# Nanobody swaps against archaeal Alba

The target is the archaeal DNA/RNA-binding protein Alba.

Target sequence: MSSVRSDIIYIGKKPLMTYVTSAIIQLATLPIITIKARGQSMGVAIDVSQIVLRKTKPAFSIADIKIGSESLVSSDGRNRDVSTIDISIKRNTP

Starting nanobody, numbered sequentially along the chain: QVQLQESGGGLVQAGGSLRLSCAASGSISSIIVMGWYRQAPGKEREFVAAIIGDGGKDYADSVKGRFTISRDNAKNTVYLQMNSLKPEDTAVYYCAVLSLGGGFRIYWGQGTQVTVSS

Predicted starting complex, target first:
Amino acid sequence: MSSVRSDIIYIGKKPLMTYVTSAIIQLATLPIITIKARGQSMGVAIDVSQIVLRKTKPAFSIADIKIGSESLVSSDGRNRDVSTIDISIKRNTP
Amino acid sequence: QVQLQESGGGLVQAGGSLRLSCAASGSISSIIVMGWYRQAPGKEREFVAAIIGDGGKDYADSVKGRFTISRDNAKNTVYLQMNSLKPEDTAVYYCAVLSLGGGFRIYWGQGTQVTVSS
């Protein structure tokens, strides 16, 4: 396979199942991927991860979850702190 | 041990349409994703579109709005409807399936040529 999609999926405004489909495709060629989200999108990241695990059971599992915070400048010029989540999914060893 | 049979490629004028088909057979019960990749001369194989069994879909940005992927689960067949074709879409199109069988494995078709003339 000479063309590989990124090992990071950033949750944005696409439909939930688009992210699920993309994640499963990347896991076909990559041993680990990371789903990243912040703020209101963190629940979507969790949902994506769980659906991926269910659809690929038992091939993959959660490798790591990192919860954090970042400071952003919103469009109105104010600083806002938002929570972040990184969910890594790895291929299981047999 | 999945066998893939592709069809529907050919020569078409810019602005035209083609429909690709790919039927899967063999150990099909573990197929979770069906899709299409393409490779133009001198370029790397690139993702085009994919569909999972409950209808989730993903498309490359370059084809979104012009191509539509669909799946007939009873026939284990995936289709790619390609509208508003451009010369840049000229490539060999490969069917791909992802199967849980044998430890999560991708299977490839032999490819079908699509040529879009200006």
């Amino acid at each position: 396979m000479s063309s590989v999609r990124s090992d990071i999926i950033y949750i944005g405004k696409k439909p939930l199942m688009t992210y699920v489909t993309s994640a499963i495709i990347q896991l076909a060629t990559l041993p680990i991927i990371t789903i990243k989200a912040r703020g209101q999108s963190m629940g979507v990241a969790i949902d994506v991860s769980q659906i991926v695990l269910r659809k690929t059971k038992p091939a993959f599992s959660i490798a790591d979850i990192k919860i954090g915070s970042e400071s952003l400048v919103s469009s109105d010029g104010r600083n806002r702190d938002v929570s972040t989540i990184d969910i890594s999914i790895k291929r299981n060893t047999p | 041990q999945v066998q893939l049979q592709e069809s529907g490629g050919g020569l078409v004028q810019a602005g035209g349409s083609l429909r690709l088909s790919c039927a899967a057979s063999g150990s099909i019960s573990s197929i979770i994703v069906m899709g299409w990749y393409r490779q133009a001369p001198g370029k790397e194989r690139e993702f085009v579109a994919a569909i999972i069994g409950d209808g989730g879909k993903d498309y490359a940005d370059s084809v979104k709005g012009r191509f539509t992927i669909s799946r007939d689960n009873a026939k284990n067949t995936v289709y790619l409807q390609m509208n508003s074709l451009k010369p840049e879409d000229t490539a060999v199109y490969y069917c791909a399936v992802l199967s849980l069988g044998g430890g999560f494995r991708i299977y490839w078709g032999q490819g079908t040529q699509v040529t879009v003339s200006s």

All structures here are computed, and the effect of each swap is inferred from them rather than measured.

Step 1. The binder takes phenylalanine in place of Ile52, threonine in place of Lys57, valine in place of Leu98 and isoleucine in place of Phe104. On Alba, Ile52 touches Met17, Thr21 and Lys55, Lys57 makes a backbone hydrogen bond to Thr18, Leu98 meets Ile24 and Ala28, and Phe104 lies against Leu27, Ala28, Thr56, Ala59 and Phe60. Predicted binding goes down sharply. No reliable pose emerges, so no single swap can be blamed, and the starting design remains the parent.

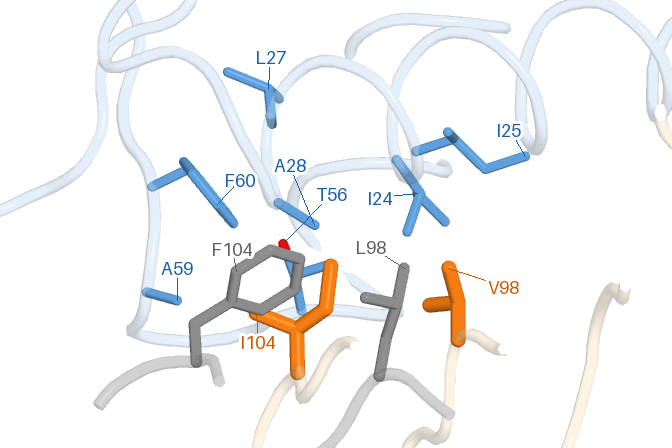
Isoleucine in place of Phe104 and valine in place of Leu98 near Alba's Ile24, Ala28 and Phe60, with old side chains gray, new ones orange and target residues blue. Throughout, dashed lines are the polar contacts of just the one model drawn; the text goes by what most predictions agree on, which may be fewer bonds.

Step 2. Tyrosine goes in place of Leu100, a CDR3 residue resting on Alba's Thr56. Compared with the parent, this is predicted to reduce affinity. The tyrosine contacts Alba's Pro58 instead, and the binder's Arg45 loses a hydrogen bond to Alba's Ser3, though Phe104 gains one to Alba's Arg91. The ring may fit less well than leucine beside Thr56. The parent stays.

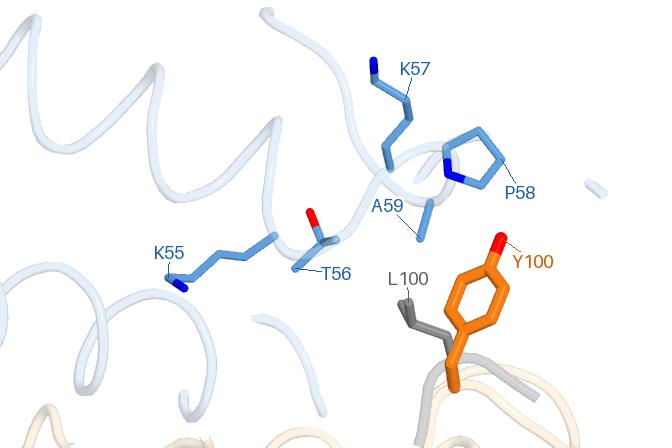
Tyrosine in place of Leu100, with Alba's Lys55 through Ala59.

Step 3. Phenylalanine goes in place of Val33 in CDR1, which touches Alba's Ile24, and aspartate in place of Ile52 in CDR2, which touches Alba's Met17, Thr21 and Lys55. Introduced into this binder, the pair severely impairs modelled binding. The complex cannot be placed with confidence. Crowding by the ring or a charge against a largely nonpolar surface could be responsible. Neither swap is kept.

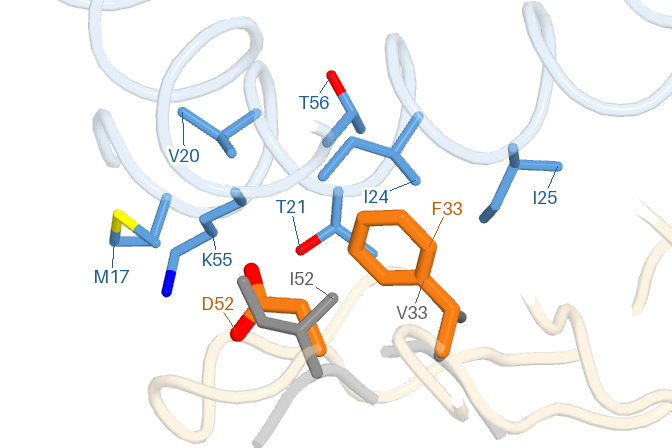
Aspartate in place of Ile52 and phenylalanine in place of Val33, laid onto the parent's pose near Alba's Met17, Thr21, Ile24 and Lys55.

Step 4. Histidine goes in place of Gly56, a CDR2 residue that only grazes Alba's Met17 and Thr21. Computed binding goes down. The histidine reaches Met17, but the binder's Ile52 loses that contact and its Lys57 loses the hydrogen bond to Alba's Thr18. The ring seems to displace its neighbors, and it is dropped.

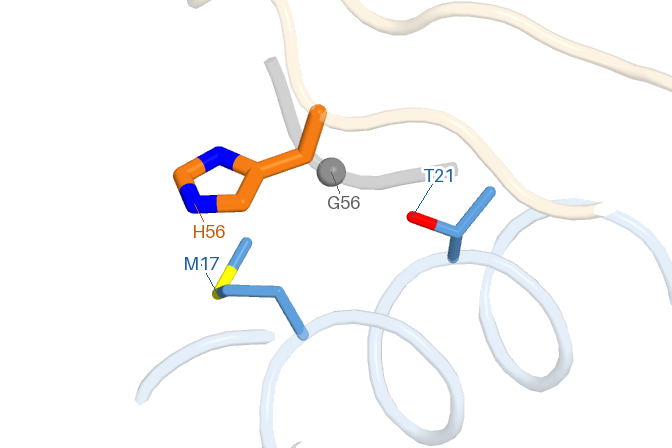
Histidine in place of Gly56, with Alba's Met17 and Thr21.

Step 5. Valine goes in place of Ile52, which spans Alba's Met17, Thr21 and Lys55, and arginine in place of Gly56, which skims the first two. Affinity is predicted to fall below the parent's. Arg56 touches Met17 and hydrogen-bonds to Alba's Thr18, but Val52 retains only Thr21, and the binder's Asp54 loses its salt bridge to Lys55. The new contacts apparently fail to repay those lost, so the parent stands.

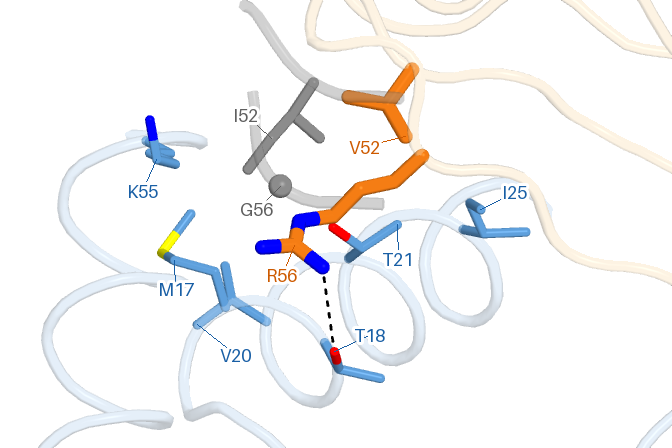
Valine in place of Ile52 and arginine in place of Gly56, with Alba's Met17, Thr18, Thr21 and Lys55.

Step 6. Valine goes in place of Leu98, the CDR3 residue against Alba's Ile24 and Ala28. On its own, the swap improves predicted binding. Val98 keeps Ala28, the binder's Val33 now also reaches Alba's Ile25, and Phe104 gains a backbone hydrogen bond to Alba's Arg91. A shorter nonpolar side chain may let the surrounding residues settle closer to the helix. This design becomes the parent.

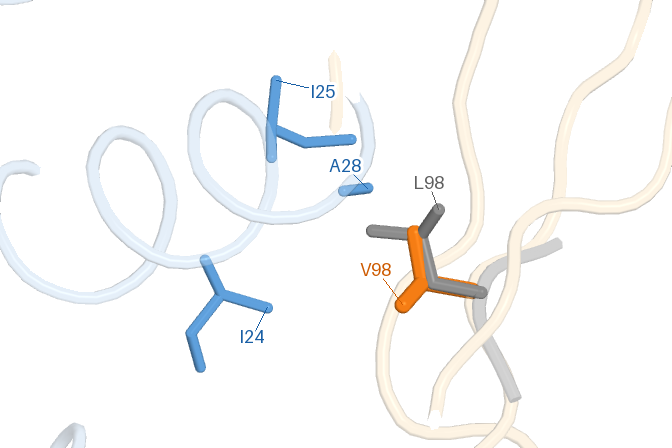
Valine in place of Leu98, with Alba's Ile24, Ile25 and Ala28.

Step 7. The swaps are glutamate in place of Ile52, methionine in place of Gly56, glutamine in place of Lys57 and valine in place of Phe104. On Alba, Ile52 now touches Met17 and Lys55, Gly56 and Lys57 make backbone hydrogen bonds to Thr21 and Thr18, and Phe104 fills a patch formed by Ile24, Leu27, Ala28, Thr56, Ala59 and Phe60. Modelled binding drops steeply. Met56 finds Met17, but Glu52 and Gln57 hardly reach the target, and Val104 covers less of the patch. Thinner packing is the likely cost, and the set is discarded.

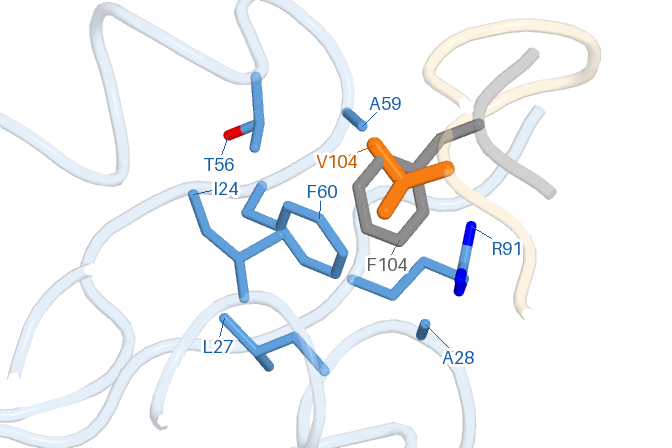
Valine in place of Phe104, with Alba's Ile24, Leu27, Ala28, Thr56 and Phe60.

Step 8. Serine goes in place of Ala50, which sits against Alba's Ile25, and arginine in place of Gly103, which brushes Alba's Arg91. Relative to the parent, the pair is predicted to reduce affinity greatly. Ser50 and the binder's Phe47 both lose Ile25, and Arg103 finds no stable partner. A hydroxyl may suit that nonpolar spot poorly, or the two arginines may repel. The parent is unchanged.

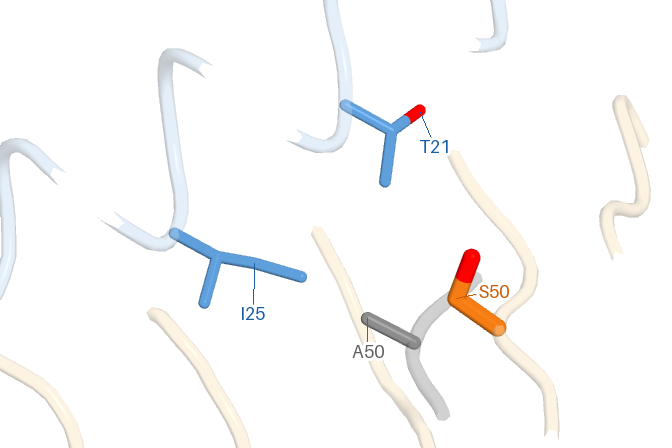
Serine in place of Ala50, with Alba's Thr21 and Ile25.

Step 9. Isoleucine goes in place of Val33, which contacts Alba's Ile24 and Ile25. In this binder, the swap has essentially no effect on computed binding. Ile33 holds both contacts and adds Alba's Thr21. There appears to be room for the extra carbon but little reward, and the parent keeps valine.

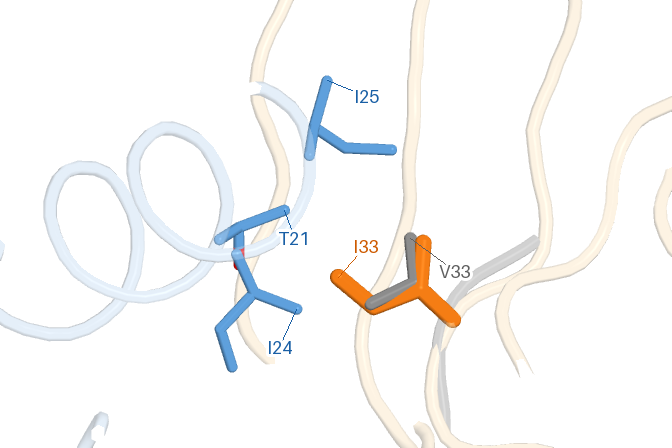
Isoleucine in place of Val33, with Alba's Thr21, Ile24 and Ile25.

Step 10. Alanine goes in place of Gly56, phenylalanine in place of Leu100, asparagine in place of Gly103 and valine in place of Phe104. The old residues respectively hydrogen-bond to Alba's Thr21, touch its Thr56, skim its Arg91 and fill the patch around its Leu27 and Phe60. Predicted binding goes down. The binder shifts: Phe100 takes over Alba's Ile24, Thr56 and Phe60, Val104 touches only Phe60 and Arg91, and Val33 leaves the helix. The ring at 100 may not compensate for the one removed at 104. Nothing is carried forward.

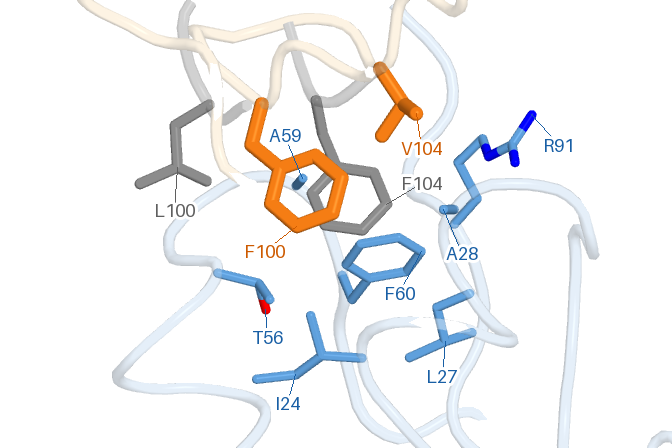
Valine in place of Phe104 and phenylalanine in place of Leu100, with Alba's Ile24, Thr56, Phe60 and Arg91.

Step 11. Aspartate goes in place of Ile52, which lies on Alba's Met17 and Lys55, and histidine in place of Phe104, which occupies the patch around Alba's Leu27 and Phe60. Against the parent, expected affinity is far lower. No dependable pose is found. Both swaps make a nonpolar contact polar, which plausibly explains the loss, and both are dropped.

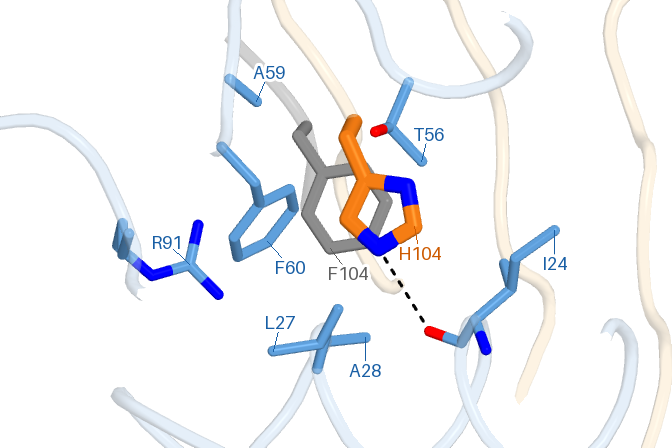
Histidine in place of Phe104, with Alba's Leu27, Ala28, Thr56 and Phe60.

Step 12. The binder takes asparagine in place of Ile52, leucine in place of Asp58, phenylalanine in place of Gly103 and leucine in place of Phe104. On Alba, Ile52 touches Met17 and Lys55, Asp58 forms a salt bridge with Arg5 and contacts Thr18, Thr21 and Ser22, Gly103 grazes Arg91, and Phe104 fills the Leu27 patch. Together the swaps badly impair modelled binding. Asn52 hydrogen-bonds to Thr21, Leu58 keeps only Ser22, and Phe103 has no lasting contact, while Leu104 holds much of the patch. The CDR2 losses may matter most, though nothing isolates them. The parent stays.

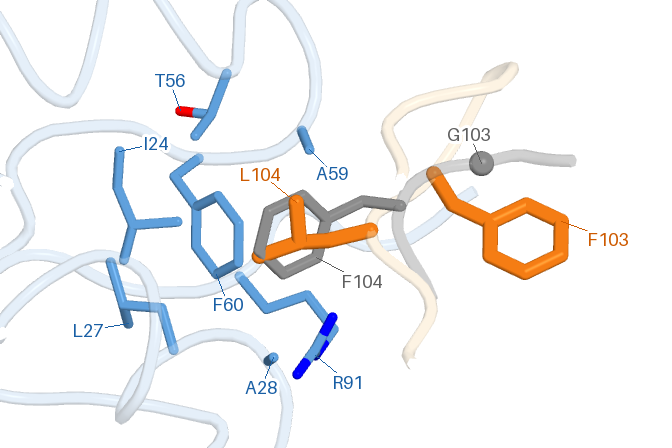
Leucine in place of Phe104 and phenylalanine in place of Gly103, with Alba's Leu27, Ala28, Phe60 and Arg91.

Step 13. Isoleucine goes in place of Val33, asparagine in place of Gly56, threonine in place of Asp58 and leucine in place of Phe104. On Alba, Val33 touches Ile24 and Ile25, Gly56 hydrogen-bonds to Thr21, Asp58 pairs with Arg5 and hydrogen-bonds to Ser22, and Phe104 covers the Leu27 patch. Computed binding goes up. Ile33 adds Thr21, Asn56 meets Met17, Thr58 rests on Thr18, and Leu104 contacts Ile24, Leu27, Ala28, Thr56 and Phe60. The salt bridges to Arg5 and Lys55 vanish, suggesting that fit matters more here than those charge pairs. All four swaps enter the new parent, and this step cannot divide the credit.

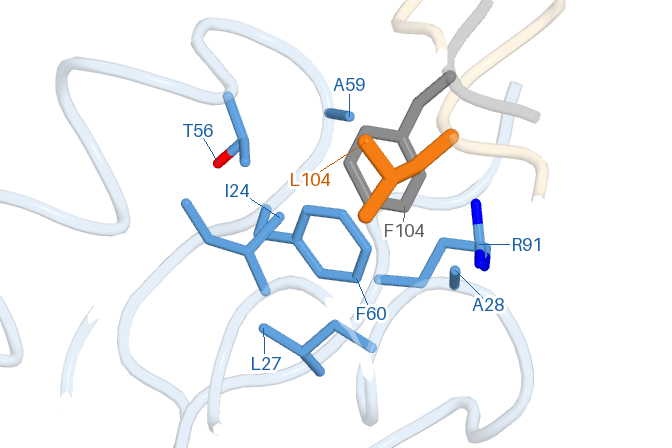
Leucine in place of Phe104, with Alba's Ile24, Leu27, Ala28, Thr56 and Phe60.

Step 14. Isoleucine goes in place of Leu104, which touches Alba's Ile24, Leu27, Ala28, Thr56 and Phe60. Compared with the parent, it is predicted to reduce affinity sharply. Ile104 retains just Ala28 and Phe60. The two side chains are isomers, but isoleucine branches next to the backbone and probably cannot fill the patch in the same way. Leucine stays.

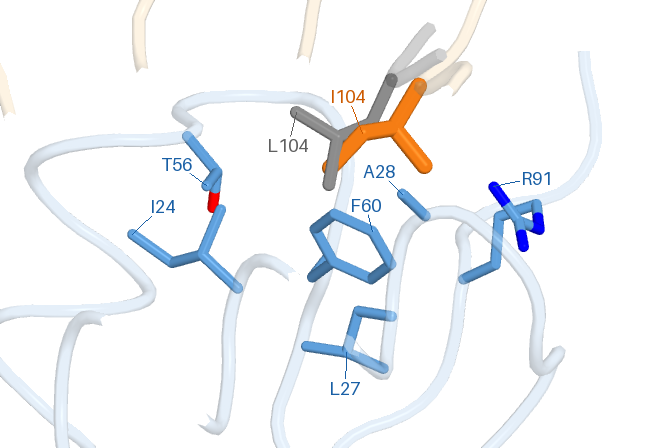
Isoleucine in place of Leu104, with Alba's Ile24, Leu27, Ala28, Thr56 and Phe60.

Step 15. Phenylalanine returns in place of Leu104, in the same patch of Alba. In this background, it impairs predicted binding. The ring makes all of leucine's contacts, adding Alba's Ala59 and a backbone hydrogen bond to its Arg91, so the contacts do not explain the result. The reversal does indicate that leucine contributed in step 13, and leucine is retained.

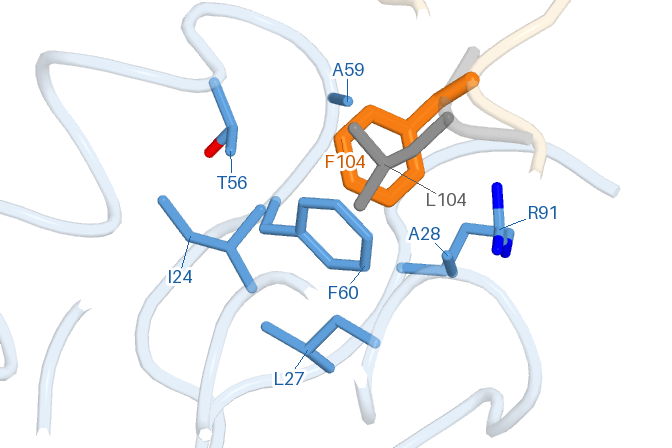
Phenylalanine in place of Leu104, with Alba's Leu27, Ala59, Phe60 and Arg91.

Step 16. Aspartate goes in place of Leu104, the binder's contact with Alba's Leu27, Phe60 and their neighbors. Modelled binding goes down steeply. Asp104 makes no persistent contact with the target. Burying a carboxylate in this largely nonpolar patch would mean shedding water with little in return, which probably keeps it out. The parent stands.

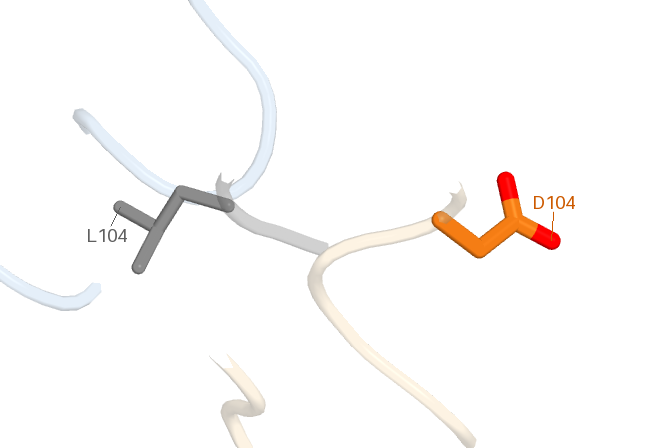
Aspartate in place of Leu104, with the parent laid onto the new pose and no Alba residue near enough to draw.

Step 17. Aspartate goes in place of Gly53 and methionine in place of Asp54, two CDR2 residues that have no regular contact with Alba in the parent. The pair is predicted to enhance affinity. Asp53 forms a salt bridge with Alba's Lys55, Met54 lightly brushes Alba's Met17 and Lys55, and the binder's Ile32 gains Alba's Ile24. Moving the negative charge one position likely aims it better at the lysine, although neither swap is tested alone. This design becomes the parent.

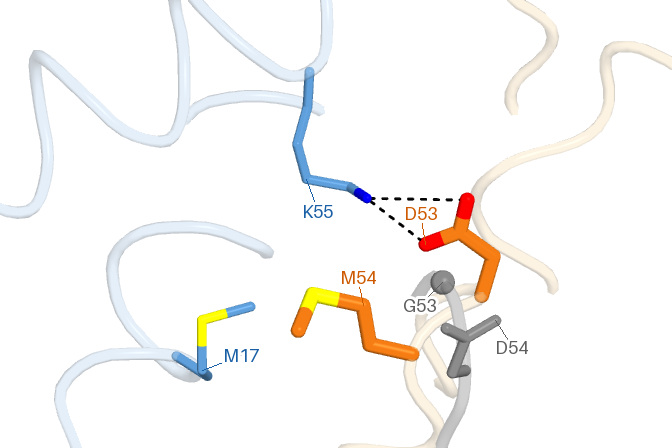
Aspartate in place of Gly53 and methionine in place of Asp54, with Alba's Met17 and Lys55.

Step 18. Proline goes in place of Ile33, which lies across Alba's Thr21, Ile24 and Ile25. Introduced here, it severely impairs computed binding. No trustworthy pose remains. Proline lacks a backbone NH and restricts the chain, so it may distort the end of CDR1 as well as giving up packing. It is not kept.

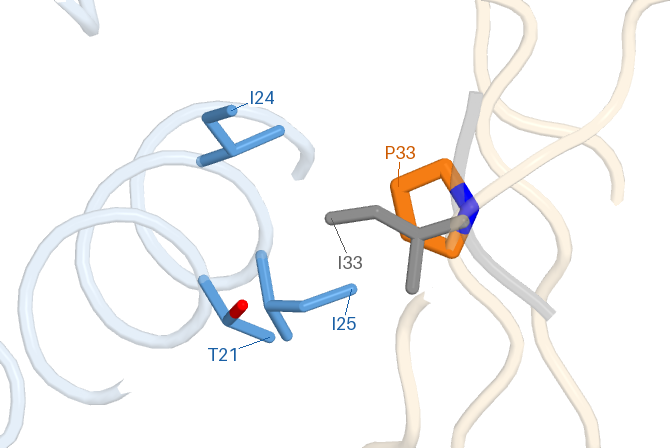
Proline in place of Ile33, with Alba's Thr21, Ile24 and Ile25.

Step 19. Valine goes in place of Ile33, isoleucine in place of Thr58, serine in place of Val98 and serine in place of Gly103. On Alba, Ile33 touches Thr21, Ile24 and Ile25, Thr58 touches Thr18, Val98 meets Ile25 and Ala28, and Gly103 skims Ala59 and Arg91. Predicted binding goes down sharply. The binder moves, bringing Ile58 onto Alba's Thr21, Ser22 and Ile25, while Val33 and Ser98 scarcely reach the helix and Ile52 loses Alba's Met17 and Lys55. Weaker nonpolar packing at the center is a plausible cause. The parent is unchanged.

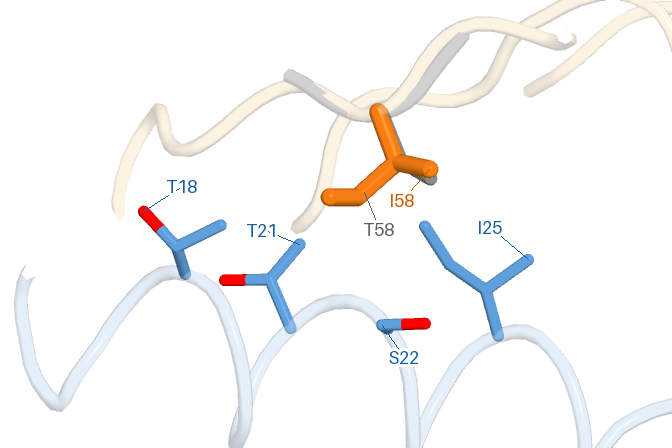
Isoleucine in place of Thr58, with the parent laid onto the new pose beside Alba's Thr18, Thr21, Ser22 and Ile25.

The best design is the one from step 17. It has a confidently modelled interface and is predicted to bind far better than the start, carrying the swaps to Ile33, Asp53, Met54, Asn56, Thr58, Val98 and Leu104.

Final sequence: QVQLQESGGGLVQAGGSLRLSCAASGSISSIIIMGWYRQAPGKEREFVAAIIDMGNKTYADSVKGRFTISRDNAKNTVYLQMNSLKPEDTAVYYCAVVSLGGGLRIYWGQGTQVTVSS

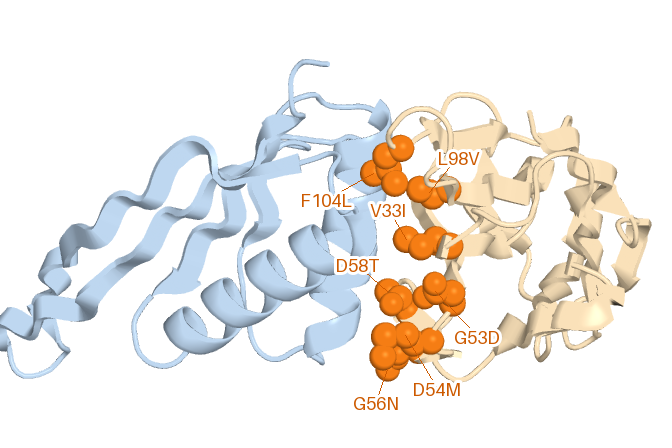
The whole final complex, with Alba pale blue, the nanobody pale orange and side chains that differ from the start as orange spheres.

The predictions favor aliphatic side chains of the right shape along Alba's helix from Met17 to Ala28 and in the adjoining patch by Thr56 and Phe60. Binder position 104 gives the clearest signal: leucine is best, phenylalanine is weaker, and isoleucine and aspartate are far behind. Position 98 prefers valine to leucine, position 33 accepts valine or isoleucine, and position 100 prefers leucine to tyrosine.

In CDR2, the favored arrangement has Ile52 against Alba's Met17 and Lys55, Asp53 paired with that lysine, and modest polar residues at 56 and 58, though these assignments rest on combined swaps. Every design that replaces Ile52 or Gly103 fares worse, always with other changes present. The predictions argue against charge in the 104 patch, proline at 33 and histidine at 56, and against assuming that more contacts make a better design.